Reading the interface between a minibinder and a PilZ domain

The target is the PilZ domain of aq_1211, an uncharacterized protein from Aquifex aeolicus. The site is a surface of strands and adjoining loops.

Target sequence: EKRQHVRVQPDKPIPVYIKEKDTVGSILDISVGGIGVFLKEKVVEPEEVVTLEFELEGEEIKTKGECRYTIPYRAGYRAGFKFVDLSTRYENIIGRYVM

Starting binder, 94 residues: MNRREILRETAKIAFKEFVKLHGEEFAEVAEIAKEKMLRVIDNNDLSPFSALQISIQLLEKVLREEKPDLSEDEIIDKVYDFQQLFLKAFREAQ

Predicted complex (target, then binder):
């Protein structure tokens, strides 16, 4: 299958801190290329680059993400982020999680 | 205060504010989740982010167990609100 990245929906809630917006969102899905985040308010717009902080399997990840879209989703919004300059270490951590 | 004491205070404040925000019908949920979280804090050396993550997982689990009629949207709403309350409580406890 030739998709960009495999996306996985977490079994349990995973928070993500969006530093520049001082808001904790809820991760909807994760791939090595980015994350989908639930937000009750439209705090990010397409093309904004923010610092995303979250933890997978005890490993803290702090990386830049570019918002690609924000669309209505359930009682709020789904914001799609593409990782920017993701380190090889973080890429390996996320890759193991999504496998 | 040391980190464990800060996290204990954070959890106590966050669950108290959760009941204040959503009403007394959630008081038992909050008490159960808080008691479980305090035990986790007492028995582990947690980062603040790990404490947040575990707290919301406990909150979601207890919400589903104690209020089975809640919709997915209502659960997502409550967990999201708790995340903000936890962040605020953590800053106040320091």
């Amino acid at each position: 299958e030739k998709r960009q990245h495999v996306r996985v929906q977490p079994d349990k809630p995973i928070p993500v801190y969006i530093k520049e917006k001082d808001t904790v969102g809820s991760i909807l899905d994760i791939s090595v290329g980015g994350i989908g985040v639930f937000l009750k308010e439209k705090v990010v717009e397409p093309e904004e680059v923010v610092t995303l902080e979250f933890e997978l399997e005890g490993e803290e990840i702090k990386t830049k993400g570019e918002c690609r879209y924000t669309i209505p989703y359930r009682a709020g919004y789904r914001a799609g982020f593409k990782f920017v300059d993701l380190s090889t270490r973080y890429e390996n951590i996320i890759g193991r999680y999504v496998m | 205060m040391n980190r464990r004491e800060i996290l204990r205070e954070t959890a106590k404040i966050a669950f108290k504010e959760f009941v204040k925000l959503h009403g007394e019908e959630f008081a038992e949920v909050a008490e159960i989740a808080k008691e479980k979280m305090l035990r986790v804090i007492d028995n582990n050396d947690l980062s603040p982010f790990s404490a947040l993550q575990i707290s919301i997982q406990l909150l979601e689990k207890v919400l589903r167990e104690e209020k089975p009629d809640l919709s997915e949207d209502e659960i997502i709403d409550k967990v999201y609100d708790f995340q903000q309350l936890f962040l605020k409580a953590f800053r106040e406890a320091q």

The binder's helix 3 lies against target P13 and P15, while helix 4 crosses target V24, F38 and K40. All structures and effects on binding here are computed predictions, not measurements. Each step starts from the best design so far and is compared with it.

Problem: Does E to P at position 28 raise, lower or preserve binding?

Solution: It preserves predicted binding. Neither residue makes steady contact with the target from this spot in helix 2, which probably explains the indifference. The starting design stays.

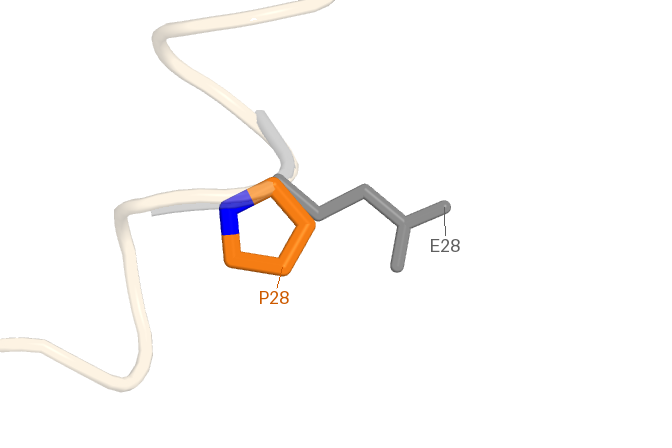
E to P at position 28, old side chain gray and new orange, with no target residue (blue in other close-ups) near enough to draw. These views use one predicted model apiece and draw its polar contacts as dashes; a bond that most other predictions lack is treated as absent in the text.

Problem: How would Q to L at position 84 change engagement with the target?

Solution: It weakens predicted engagement, so Q84 stays. On helix 4, glutamine rests against target V24 and hydrogen-bonds to its backbone, whereas leucine only grazes target T23 and V24. Neighboring binder Q83 also loses its bonds to the target backbone. This strand seems to need polar partners.

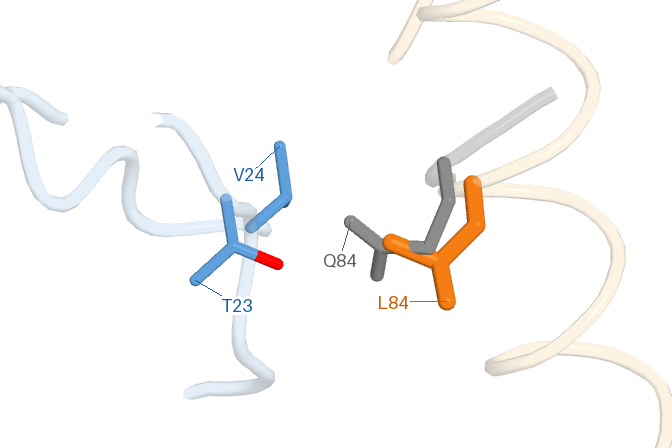
Q to L at position 84, with target T23 and V24.

Problem: Would E to Y at position 60 be preferred over the best design so far?

Solution: No, the starting design is predicted to bind far better. Either residue meets target P13 from helix 3. Despite new contacts elsewhere, binder I76 leaves target F38 and R74, and binder Q83 loses its bond to target V24. The bulky ring may shift how the binder sits.

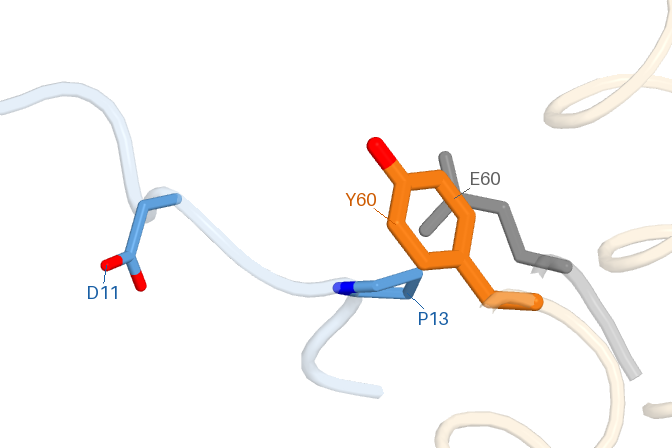
E to Y at position 60, with target D11 and P13.

Problem: With Y to I at position 80, would the complex be more or less stable?

Solution: Far less stable, by prediction, so Y80 stays. Tyrosine on helix 4 covers target F38, L39 and K40. The shorter, branched isoleucine misses L39, and helix 3 loses contacts with target P13 and P15. A broad ring probably fits this surface better.

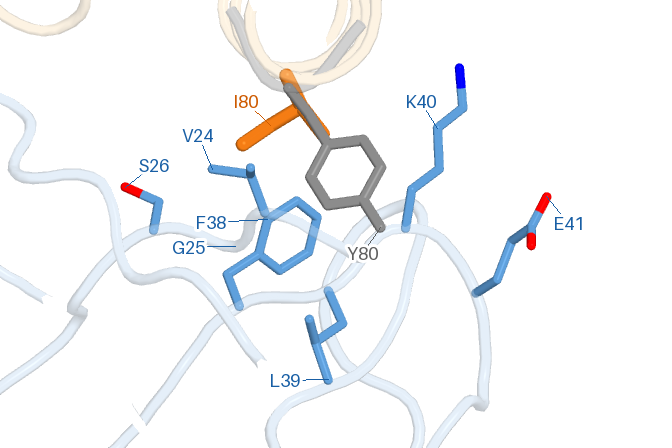
Y to I at position 80, with target F38, L39 and K40.

Problem: Does Y to H at position 80 raise, lower or preserve binding?

Solution: It sharply lowers predicted binding and is dropped. Histidine keeps tyrosine's packing partners and adds a hydrogen bond to the backbone of target K40, so its own contacts do not explain the result. Nearby, binder Q83 loses its bonds to target V24 and G25.

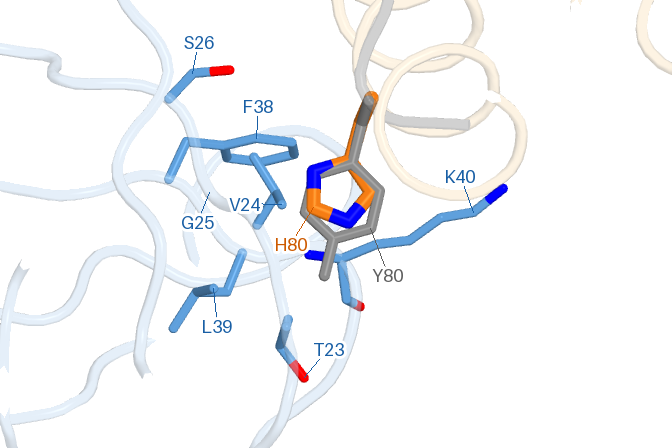
Y to H at position 80, with target V24, G25, F38, L39 and K40.

Problem: How would S to P at position 50, I to W at position 56 and D to W at position 81 together change engagement?

Solution: They greatly weaken predicted engagement, and none is kept. Beforehand, binder S50 hydrogen-bonds to target E55, I56 lies against target P13 and P15, and D81 forms a salt bridge with target K40. The variant cannot be placed reliably, so its contacts are unknown. Lost polar pairings or crowding by tryptophan could contribute, but no single change can be blamed.

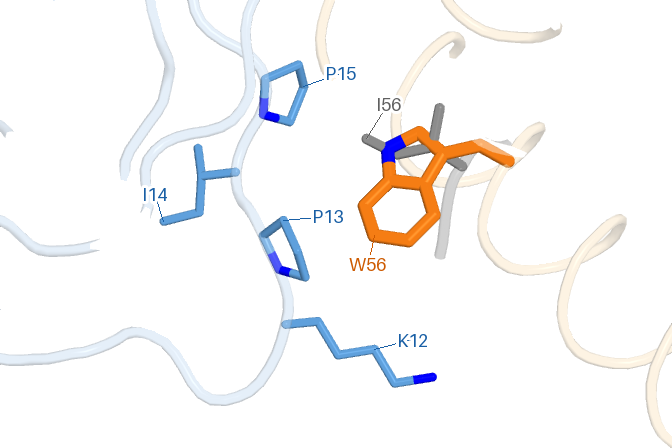
I to W at position 56, with target K12, P13, I14 and P15.

Problem: Would Q to T at position 53 be preferred over the best design so far?

Solution: No; neither is predicted to bind better. Both residues touch target P15 from helix 3, suggesting that this contact does not need glutamine's length. Q53 stays.

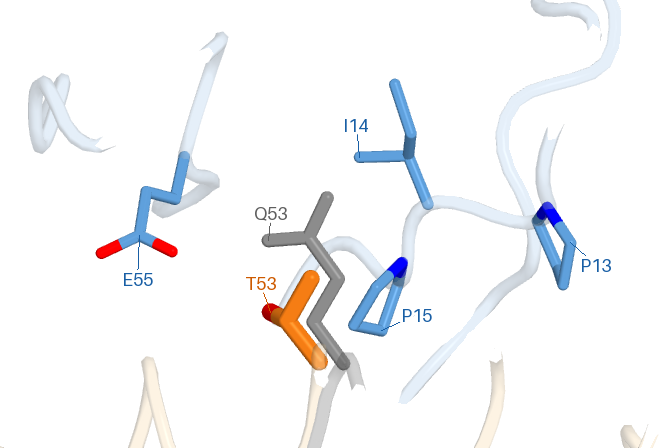
Q to T at position 53, with target P13, I14, P15 and E55.

Problem: If Q to L at position 83 went into the binder, would the complex be more or less stable?

Solution: It is modelled as less stable, so Q83 stays. From helix 4, glutamine hydrogen-bonds to target S26 and the backbone of V24 and G25. Leucine lies against G25 and S26, but its side chain cannot form such bonds, the likely cost. Helix 3 also loses contacts with target P13 and P15.

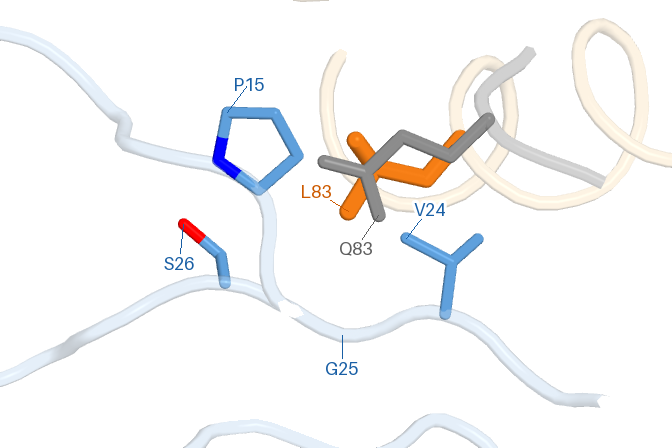
Q to L at position 83, with target V24, G25 and S26.

Problem: Does R to K at position 91 raise, lower or preserve binding?

Solution: It raises predicted binding, and K91 is carried forward. Near the end of helix 4, lysine keeps arginine's salt bridge with target D22 but gives up the hydrogen bond to target Y17. Binder L52 now reaches target V24. The slimmer charged group may let the helices settle more snugly.

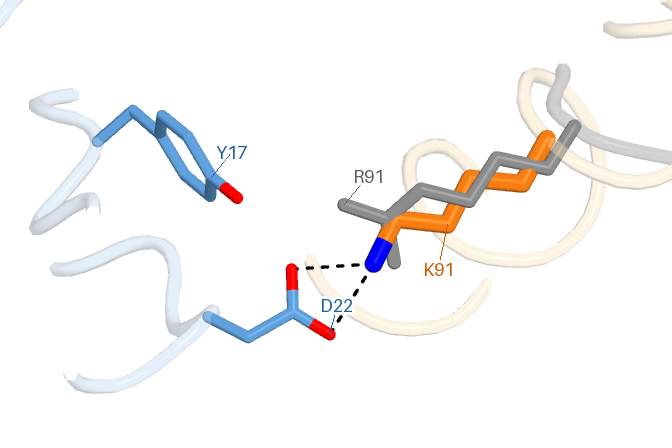
R to K at position 91, with target Y17 and D22.

Problem: With K91 in place, how would Y to H at position 80 change engagement?

Solution: It greatly weakens predicted engagement, so Y80 stays. Here both rings touch target F38, L39 and K40 and bond to the K40 backbone. The losses lie elsewhere: binder L52 leaves target V24, and binder Q57 and Q83 lose their bonds to target P13 and V24, respectively.

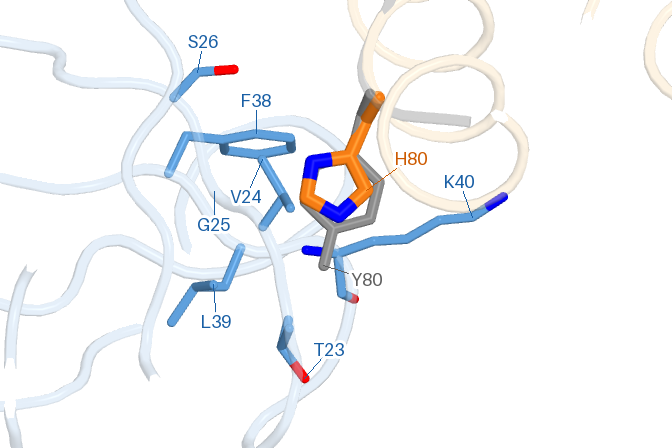
Y to H at position 80, with target V24, F38, L39 and K40.

Problem: Would D to V at position 77 be preferred over the best design so far?

Solution: Yes, it is predicted to bind better, and V77 joins K91. Aspartate on helix 4 forms a salt bridge with target K40, while valine just brushes target F38, K40 and A75. Binder Y80 gains contact with target G25. Because binder D81 also pairs with K40, the charge at 77 may be dispensable.

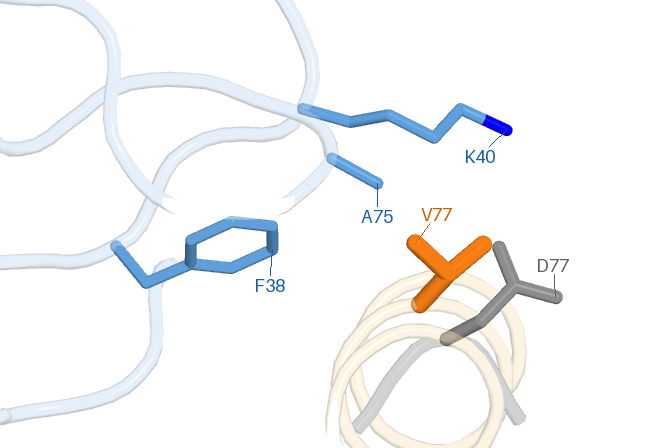
D to V at position 77, with target F38, K40 and A75.

Problem: With Q to T at position 53, E to D at position 60 and Q to N at position 84, would the complex be more or less stable?

Solution: About equally stable in the prediction, so the set is not kept. Binder T53 still touches target P15, D60 still touches target P13, and N84 retains the hydrogen bond to the backbone of target V24. These shorter polar side chains appear to do the same jobs.

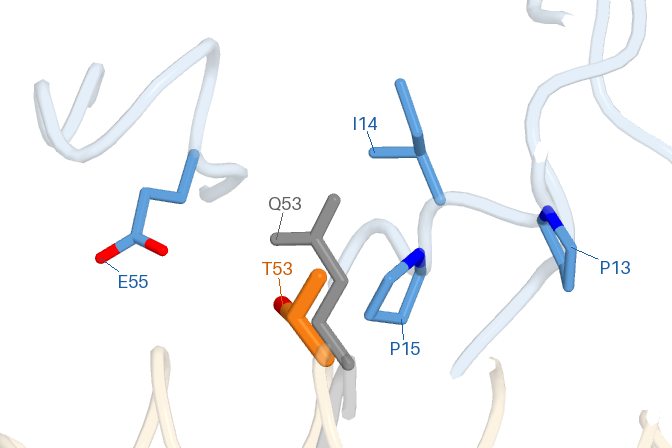
Q to T at position 53, with target P13, I14, P15 and E55.

Problem: Do F to L at position 49, E to D at position 60 and I to L at position 76 together raise, lower or preserve binding?

Solution: They slightly raise predicted binding, and all are kept. On helix 3, F49 spans target P15, Y17 and E53 through E55, whereas leucine touches target F54 and E60. Binder D60 still meets target P13, and L76 on helix 4 still meets target F38 and R74. Binder S47 switches its hydrogen bond from target E55 to target E60. The small gain cannot be assigned to any one change.

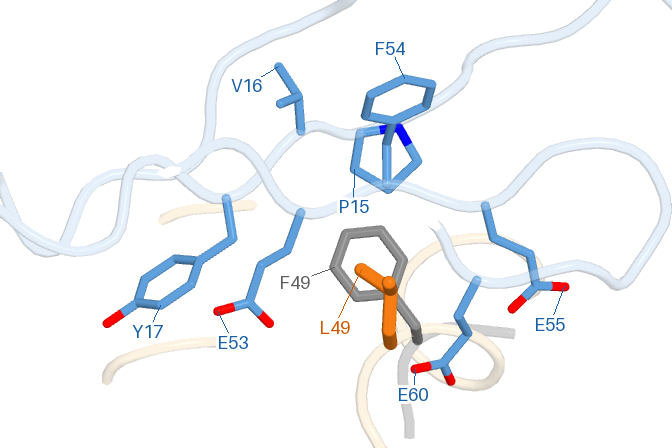
F to L at position 49, with target P15, Y17, F54, E55 and E60.

Problem: In this updated binder, how would Y to H at position 80 change engagement?

Solution: It leaves predicted engagement about unchanged, and Y80 stays. Histidine keeps target F38, L39 and K40 but loses G25. Binder Q83 again loses its bond to target V24, so that loss alone cannot explain the earlier penalties. The changes adopted since may make the interface less dependent on tyrosine, though the contacts do not show how.

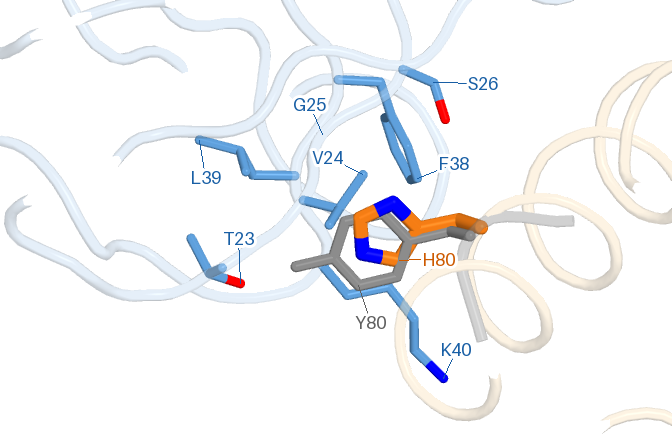
Y to H at position 80, with target G25, F38, L39 and K40.

Problem: Would Q to T at position 53 now be preferred over the best design so far?

Solution: No; the two are expected to bind about equally, and Q53 stays. Threonine again maintains the contact with target P15, which seems undemanding about side chain length.

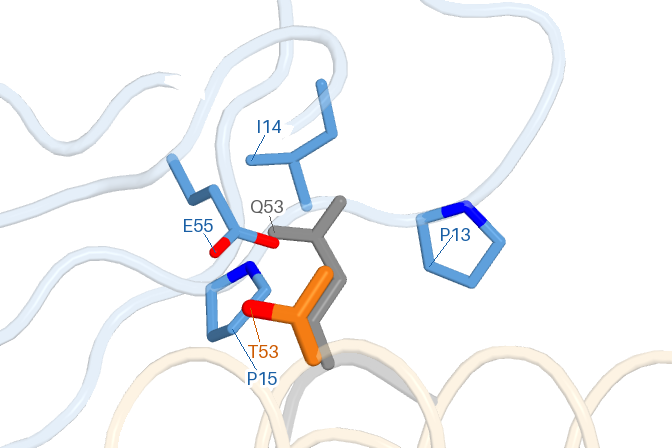
Q to T at position 53, with target P13, I14, P15 and E55.

The best design overall carries L49, D60, L76, V77 and K91. It is predicted to bind far better than the start, with a confidently modelled interface.

Final sequence: MNRREILRETAKIAFKEFVKLHGEEFAEVAEIAKEKMLRVIDNNDLSPLSALQISIQLLDKVLREEKPDLSEDEILVKVYDFQQLFLKAFKEAQ

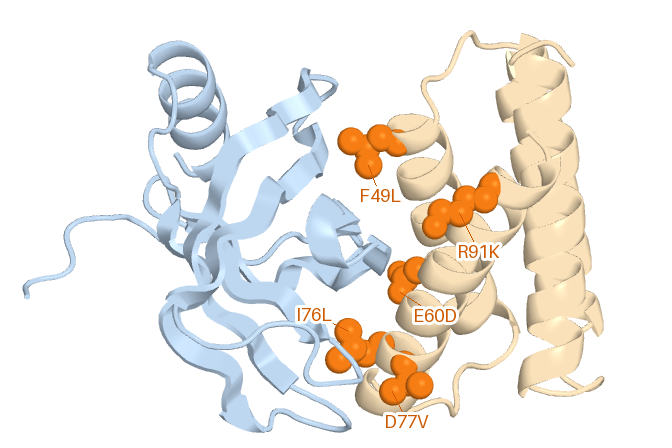
The final complex, target pale blue and binder pale orange, with side chains that differ from the start as orange spheres.

On helix 4, the predictions favor amide side chains at binder positions 83 and 84, hydrogen-bonding to the target strand around V24, and tyrosine at 80, spread over target F38, L39 and K40. They prefer lysine to arginine at 91, opposite target D22, and valine to aspartate at 77, with D81 still pairing with target K40.

On helix 3, the favored design covers target P13 and P15 with nonpolar L52 and I56, helped by Q57 and a small acidic residue at 60. Position 53 accepts glutamine or threonine. Leucines at 49 and 76 have support only as a group with D60.

The predictions argue against leucine at 83 or 84, tyrosine at 60, isoleucine at 80, and the combination of proline at 50 with tryptophans at 56 and 81. Histidine at 80 is tolerated only in the final background, so a change is best judged in the design that will carry it.